The starting design is a nanobody set against a mostly helical face of its target, a tautomerase cis-CaaD-like domain-containing protein from Mycobacteriales.

Target sequence: MPFYQCLVPAGSLSVDTRAALAEAITDVHSTVTGAPRGFVNVLFVEYDPAAYFTAGKPNACSVINGNIRAGRDRETRARLLTELSRSWLSITGQDARSLLIGLNDVDPTSIMEAGLIMPAPGEEAEWLERNRHVLGELLCSQ

Starting design: DVQLQASGGGSVQAGGSLRLSCVASQNLDELVNMGWYRQVPGSQRERVALILGGDALFAGSVEGRFTISRDNAKNSIYLQMNNLKPEDSAVYYCRAIDKRIYWGQGTQVTVSS

Computed backbone of the complex, before any changes:
């Protein structure tokens, strides 16, 4: 956790561009929040361009649904939104009106990752130490 | 396509300093997540330093010893490496992201004890 779901029109992004976006999203999240990179998940889901509507009219857009651990303050969430948008638009060349980003706060105790329920805010260091034997692979990720 | 030209590597004794440079073929404002990685033979590339939105992020092993900066007028980023240690010996690569991930050619840094 976090988990970024990127809904994009089918055919709008190459394999190389998706890899670049995944790396950029990982850089943004880890830099802004201090979370280890091994915990940042990015998924691309292609959708039929004819299935997206704005104001009742066809308008294929890119959507980033970011699920993040609750406990980030408003400034941190605003920083995430700003940097995610900047990175996405720079990499894709898309117009800002074609990108929608939402962040959802998720209670950490409602998250399971690697078979472990995530720690409450402020308990991260002790939790990481207790679970090093399971988390070593995630913590060693680039 | 983005071209990145890294330079400034060399040999230095432990405790010395080196400054790496990376010149981009495009305006730096068109690139995101510029930074430096390093690789020792037989290992994966590791992040050393990253510039994101004016902030710098460093690997723990180099924090306090390395600094990273950019010069938009020269389309360049720099890695200032101070108090170098033998374990800093590696090939250093600059990286930038545009439509895809772009890597510079490596520059060798060798720190002798």
């Amino acid at each position: 956790m976090p988990f970024y779901q990127c809904l994009v029109p089918a055919g709008s992004l190459s394999v190389d561009t998706r890899a670049a976006l995944a790396e950029a999203i990982t850089d943004v999240h880890s830099t802004v929040t201090g979370a280890p990179r091994g915990f940042v998940n990015v998924l691309f889901v292609e959708y039929d361009p004819a299935a997206y509507f704005t104001a009742g009219k066809p308008n294929a857009c890119s959507v980033i649904n970011g699920n993040i651990r609750a406990g980030r303050d408003r400034e941190t969430r605003a920083r995430l939104l700003t940097e995610l948008s900047r990175s996405w638009l720079s990499i894709t060349g898309q117009d800002a009106r074609s990108l929608l980003i939402g962040l959802n706060d998720v209670d950490p105790t409602s998250i399971m990752e690697a078979g472990l329920i995530m720690p409450a805010p402020g308990e991260e260091a002790e939790w990481l130490e207790r679970n090093r034997h399971v988390l070593g692979e995630l913590l060693c990720s680039q | 396509d983005v071209q990145l030209q890294a330079s400034g590597g060399g040999s230095v004794q432990a405790g010395g300093s080196l400054r790496l440079s990376c010149v981009a073929s495009q305006n730096l404002d068109e690139l995101v997540n510029m930074g430096w990685y390093r690789q020792v033979p037989g290992s994966q590339r590791e992040r050393v330093a990253l510039i994101l939105g004016g902030d710098a992020l460093f690997a723990g092993s180099v924090e306090g010893r390395f600094t990273i900066s950019r010069d938009n007028a020269k389309n360049s980023i720099y890695l200032q490496m101070n108090n170098l240690k033998p374990e800093d010996s590696a090939v250093y690569y600059c990286r930038a992201i545009d439509k895809r991930i772009y890597w510079g050619q490596g520059t060798q840094v060798t720190v002798s004890s």

Nothing here has been measured: the structures and all effects on binding are computed. Residues are numbered sequentially along each chain, not by an antibody scheme.

In the binder's CDR3 loop, Ile97 rests on target Ala20, Glu23, Ala24 and Ile91, while Arg95 forms salt bridges with target Glu23 and Asp27. From CDR1, Asn33 hydrogen-bonds to the same aspartate. CDR2 lays Leu50, Leu52 and Leu57 across target Asp27, Val28 and Thr31, and pairs Asp55 with target Arg79.

## Candidate 1

Ile97→Asn is strongly disfavored by the calculation. The isoleucine covers a largely nonpolar patch formed by target Ala20, Ala24 and Ile91, and with asparagine the binder has no reliable placement. An amide probably cannot repay the cost of shedding water there.

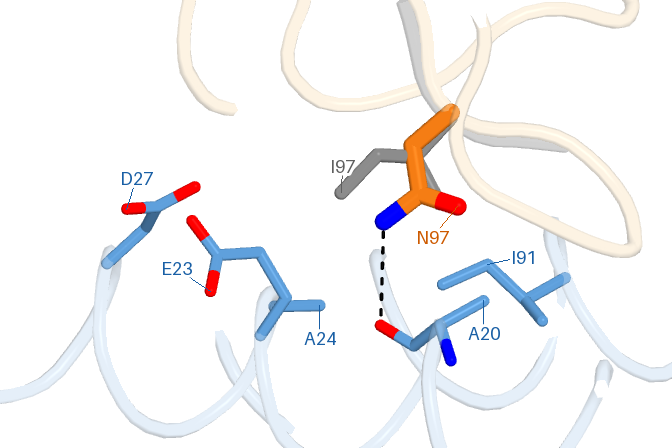
Ile97→Asn, with the old side chain in gray, the new in orange, and target Ala20, Glu23, Ala24, Asp27 and Ile91 in blue. In every panel, a dashed line is a polar contact in that particular model; the text goes by what most predictions agree on, which may be fewer bonds.

## Candidate 2

Ile97→Lys gives a much poorer predicted binder, with no trustworthy pose. Although target Glu23 offers an opposite charge nearby, lysine would likely have to bury its ammonium group against the alanines.

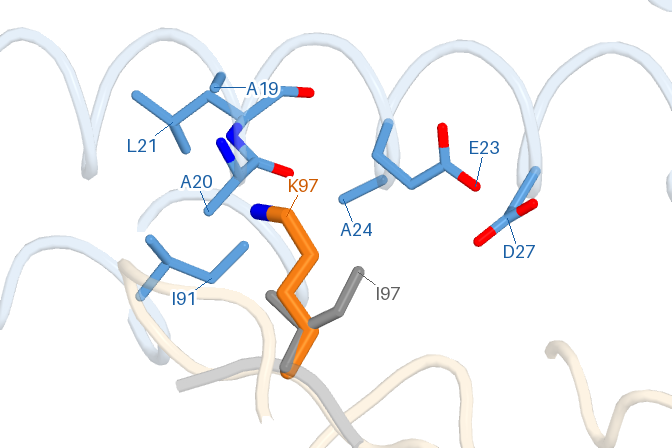
Ile97→Lys overlaid on the earlier pose, near target Ala20, Glu23, Ala24 and Ile91.

## Candidate 3

Gly53→Ile, in CDR2, is predicted to be harmless but no improvement, and is not kept. Glycine only grazes target Glu83, whereas isoleucine lies against both Glu83 and Arg86. Binder Leu52 meanwhile loses contact with target Val28, which may cancel the gain.

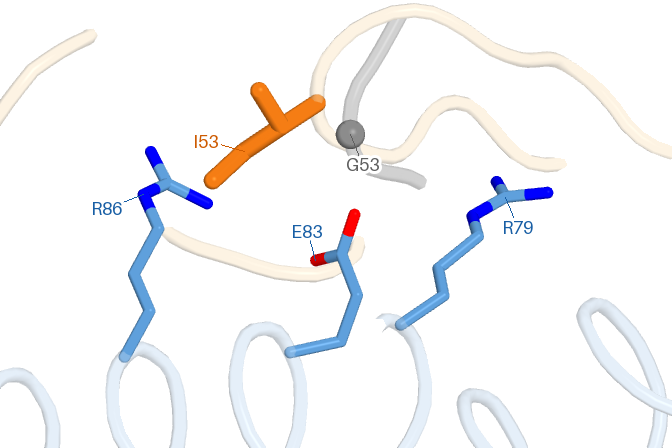
Gly53→Ile beside target Arg79, Glu83 and Arg86.

## Candidate 4

Leu50→Tyr + Arg95→Thr + Arg100→Ser is predicted to weaken binding greatly. The arginines had formed salt bridges with target Asp16, Glu23 and Asp27, and the leucine had touched Asp27. No dependable pose remains. Lost charge pairing is a plausible cause, though the swaps cannot be judged separately.

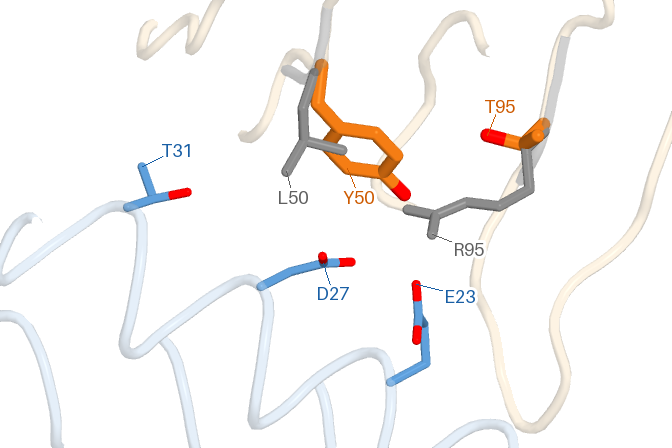
Leu50→Tyr and Arg95→Thr overlaid on the earlier pose, with target Glu23, Asp27 and Thr31.

## Candidate 5

The calculation heavily disfavors Ile97→Trp and finds no convincing way to seat the binder. Tryptophan is hydrophobic, but its rigid rings are probably too large for the space isoleucine fills between target Ala20, Ala24 and Ile91. Size appears to matter here as well as polarity.

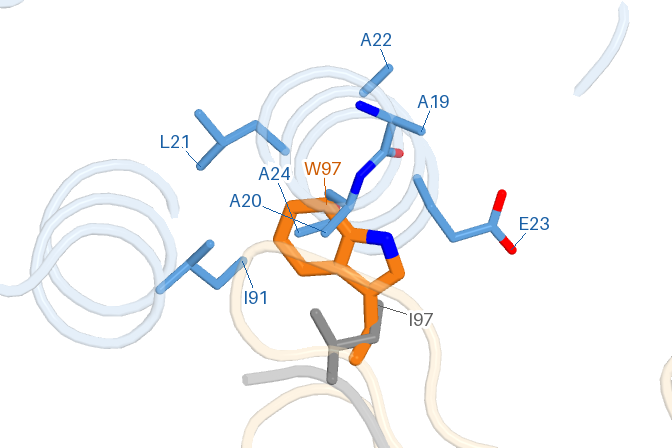
Ile97→Trp superposed on the earlier pose, among target Ala20, Glu23, Ala24 and Ile91.

## Candidate 6

With Leu52→Pro + Ile97→Val + Lys99→Gly, the design is a far poorer predicted binder and its position is uncertain. Proline replaces the side chain that covered target Val28 and Thr31, valine shortens the one on the alanine patch, and glycine may loosen a backbone that hydrogen-bonded to target Thr17. Any of these could contribute.

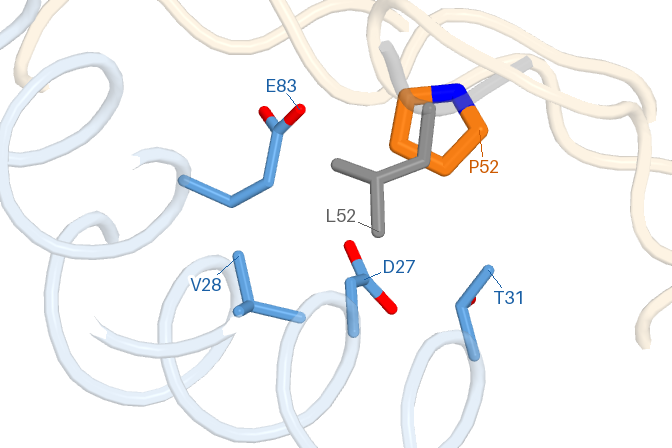
Leu52→Pro overlaid on the earlier pose, with target Asp27, Val28, Thr31 and Glu83.

## Candidate 7

Asp98→Leu is predicted to strengthen binding and gives the best design so far. Both side chains sit in CDR3 at the fringe of target Ala20 and Ile91, and leucine also brushes Ser90. Binder Val32 and Asn33 lose their packing against target Ile91 and Ala24, respectively, so the contacts do not explain the gain. Removing a charge beside nonpolar surface may help.

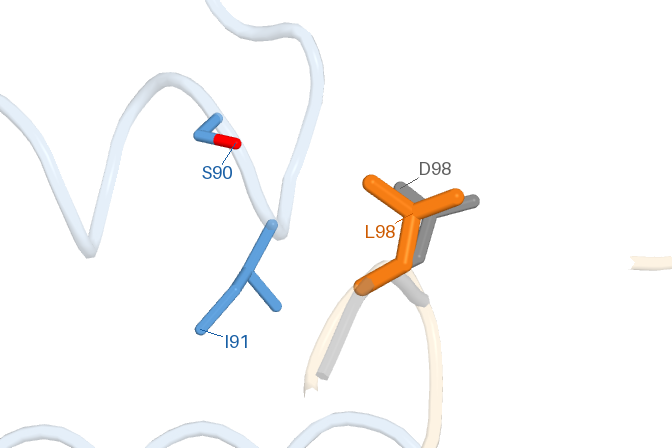
Asp98→Leu next to target Ser90 and Ile91.

## Candidate 8

Val32→Gln + Asn33→Lys + Leu52→Arg is predicted to be very harmful. Beforehand, the valine touches target Arg86, the asparagine bonds to Asp27, and the leucine covers Val28 and Thr31. Afterward the complex cannot be modelled reliably, perhaps because long polar chains crowd a close-fitting region.

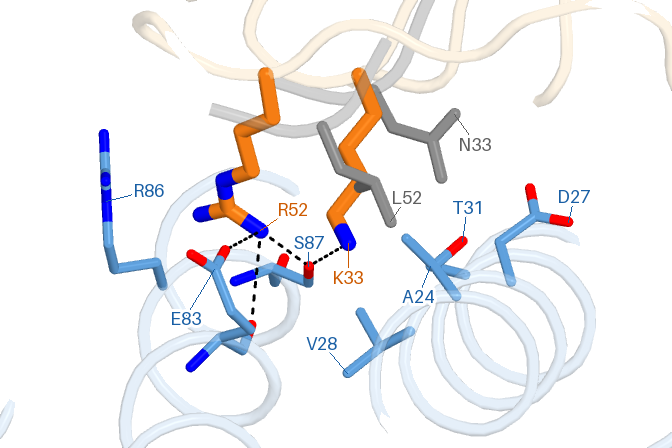
Leu52→Arg and Asn33→Lys, with target Ala24, Asp27, Val28, Thr31 and Glu83.

## Candidate 9

Arg95→Ser makes a much poorer predicted binder. Serine has neither the reach nor the charge to replace the salt bridges to target Glu23 and Asp27, and no credible pose emerges. Because this swap comes alone, it points to the arginine as an anchor, spanning carboxylates one helical turn apart.

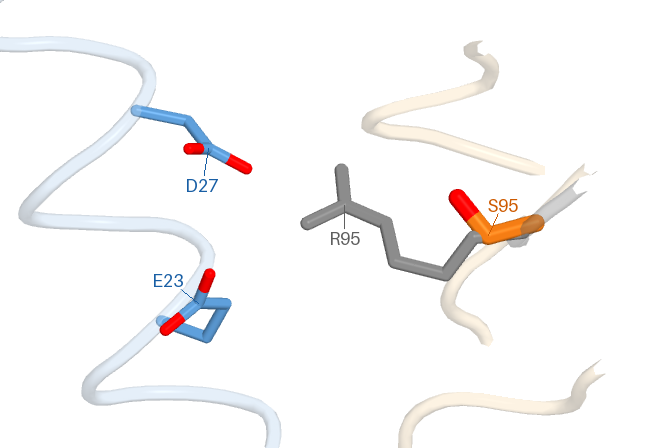
Arg95→Ser superposed on the earlier pose, facing target Glu23 and Asp27.

## Candidate 10

Asn33→Arg is disfavored by the calculation. The hydrogen bond to target Asp27 gives way to simple contact, with no salt bridge despite the opposite charges. Binder Arg95 also ends up near target Arg37, where repulsion may add to the cost.

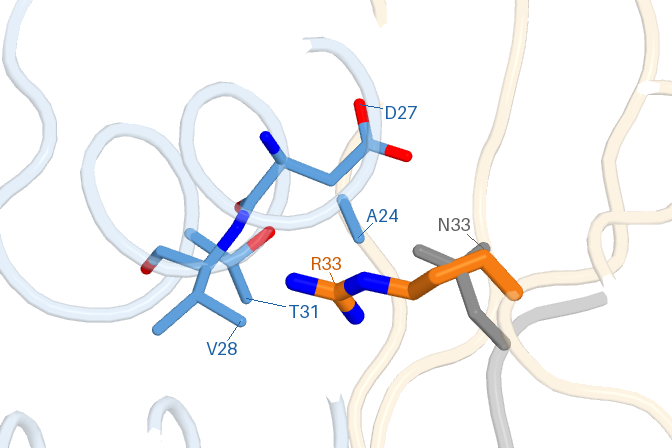
Asn33→Arg beside target Ala24, Asp27, Val28 and Thr31.

## Candidate 11

Predicted binding weakens sharply with Lys99→Ile, and the binder's placement becomes doubtful. Lysine's hydrogen bond to target Thr17 comes from its backbone, so that contact alone does not explain the loss. A β-branched residue may distort the loop, or the positive charge may matter near this acidic helix.

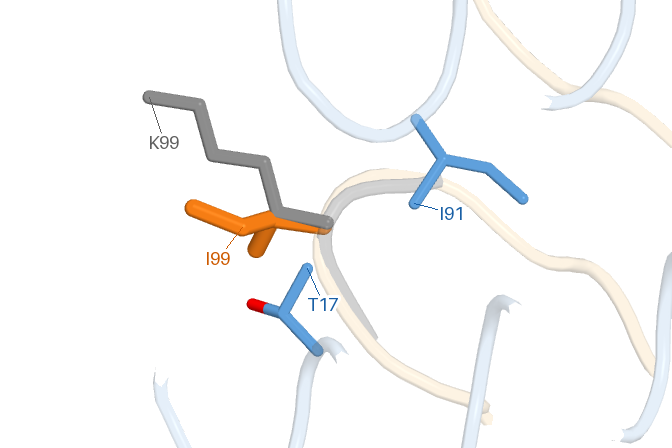
Lys99→Ile with target Thr17 and Ile91.

## Candidate 12

Leu50→Phe + Leu52→Tyr + Arg95→Thr is strongly disfavored by the calculation, leaving no settled pose. Aromatic rings may not fit where the leucines meet target Asp27, Val28 and Thr31. However, candidate 9 suggests that losing the Arg95 salt bridges could suffice, so little can be concluded about the rings.

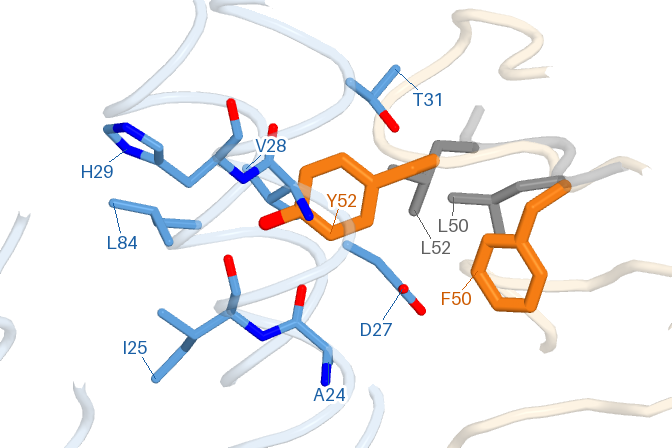
Leu52→Tyr and Leu50→Phe overlaid on the earlier pose, near target Ala24, Asp27, Val28 and Thr31.

## Candidate 13

Leu57→Phe yields a far better predicted binder and joins Leu98 in the best design so far. This CDR2 position rests on target Thr31 both before and after. No new partner accounts for the large gain, but a broad, flat ring may cover the threonine more completely.

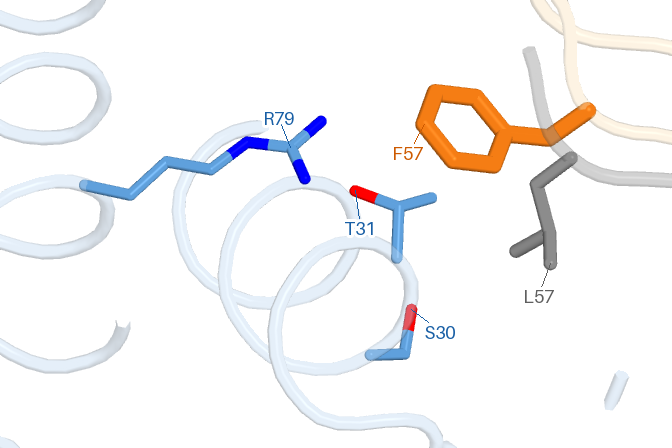
Leu57→Phe beside target Ser30, Thr31 and Arg79.

## Candidate 14

The calculation favors Val32→Ala + Leu98→Gly + Lys99→Arg, and all three swaps enter the best design so far. Valine by now has no steady partner, whereas alanine nestles against target Ser87 and Ile91. Gly98 stays peripheral, Arg99 keeps the backbone bond to target Thr17, and binder Leu52 gains contact with target Asp27 and Glu83. Smaller side chains may permit closer seating, but no single swap can be credited.

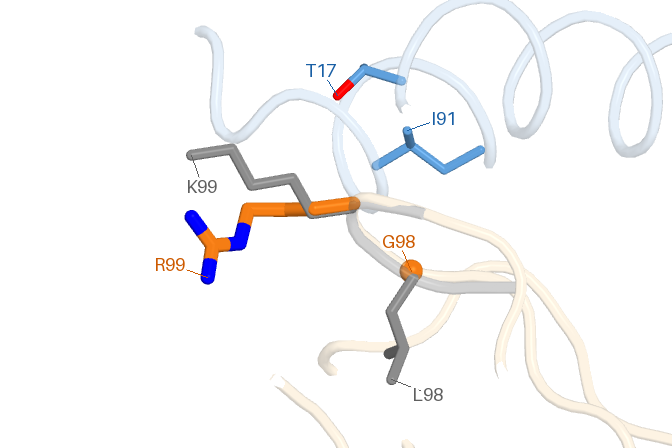
Lys99→Arg and Leu98→Gly, with target Thr17 and Ile91.

## Candidate 15

Leu31→Glu, in CDR1, is predicted to be harmful. Leucine merely skims target Ser90, while glutamate forms a salt bridge with target Arg86. Yet binder Ala32 loses target Ser87 and Ile91, and Leu52 loses target Asp27. The new ion pair seems to be worth less than the packing it displaces.

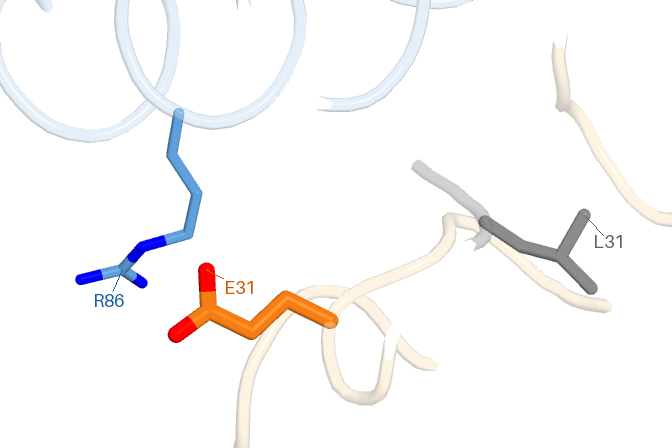
Leu31→Glu near target Arg86, with the old binder superposed on the new pose.

## Candidate 16

Gly98→Pro is predicted to weaken binding severely, and no reliable pose is found. Glycine has only glancing contact with target Ala20 and Ile91, so there is little packing to lose. Since aspartate and leucine are also accommodated here, proline's constrained backbone is the likelier problem.

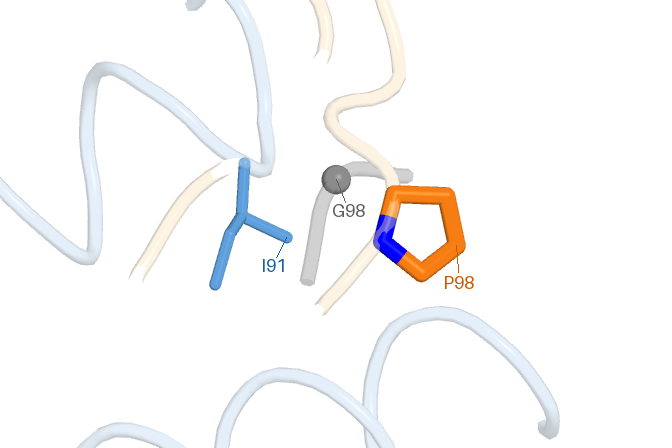
Gly98→Pro beside target Ile91.

## Candidate 17

Arg99→Met + Arg100→Lys + Ile101→Phe produces a much poorer predicted binder. Methionine retains backbone bonding to target Thr17, and phenylalanine adds target Ala19 to the isoleucine's contacts with Ala20 and Glu23. Binder Asn33 even gains hydrogen bonds. Against this, lysine scarcely reaches target Asp16, Leu52 leaves target Asp27, and CDR3 loses a positive charge. These losses may contribute, but the contacts do not explain so large a drop.

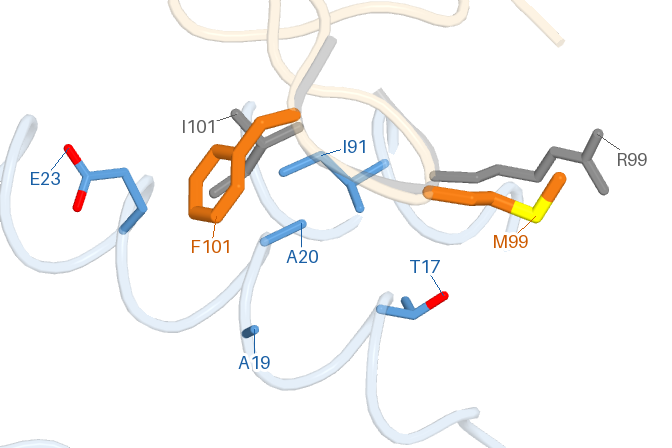
Arg99→Met and Ile101→Phe, with target Thr17, Ala19, Ala20, Glu23 and Ile91.

## Candidate 18

Leu52→Val is disfavored by the calculation. Leucine spans target Asp27, Val28 and Glu83, whereas valine touches Val28 and Thr31. The shorter side chain apparently cannot bridge to the helix carrying Glu83.

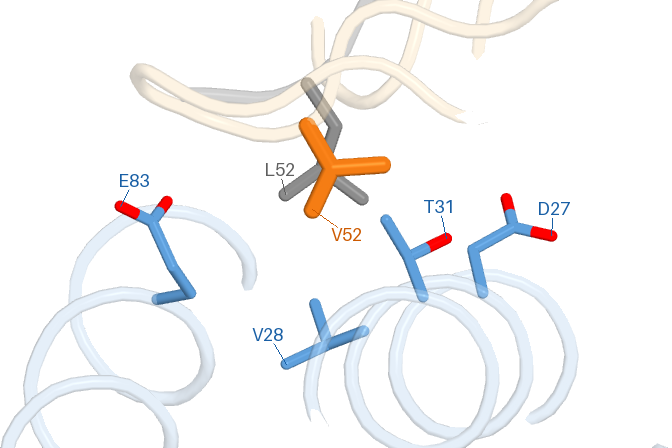
Leu52→Val among target Asp27, Val28, Thr31 and Glu83.

## The final design

The best design overall is candidate 14, a far better predicted binder than the start, with a confidently modelled interface. It carries Val32→Ala + Leu57→Phe + Asp98→Gly + Lys99→Arg.

Final sequence: DVQLQASGGGSVQAGGSLRLSCVASQNLDELANMGWYRQVPGSQRERVALILGGDAFFAGSVEGRFTISRDNAKNSIYLQMNNLKPEDSAVYYCRAIGRRIYWGQGTQVTVSS

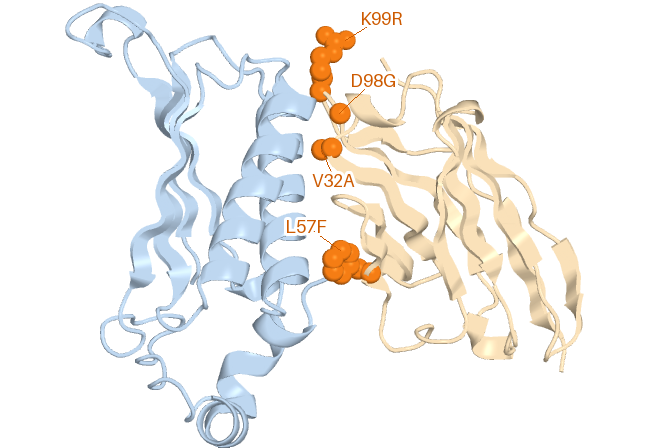
The whole final complex, with the target in pale blue, the binder in pale orange and the side chains that differ from the start as orange spheres.

Against this target, the predictions favor a charged anchor beside a closely fitted hydrophobic one: binder Arg95 on target Glu23 and Asp27, and binder Ile97 on target Ala20, Ala24 and Ile91. Around these they prefer an aromatic ring at binder position 57 over target Thr31, leucine's reach at 52, and asparagine's hydrogen bond at 33. Small residues at 32 and 98 and arginine at 99 are favored as a group, and every candidate without a positive charge at 99 fares poorly in the calculation.

The predictions argue against polar, charged or oversized side chains at binder position 97, removing the arginine at 95, and proline at 98. They also suggest that an added contact, even a salt bridge, brings no benefit when it disturbs the packing already in place.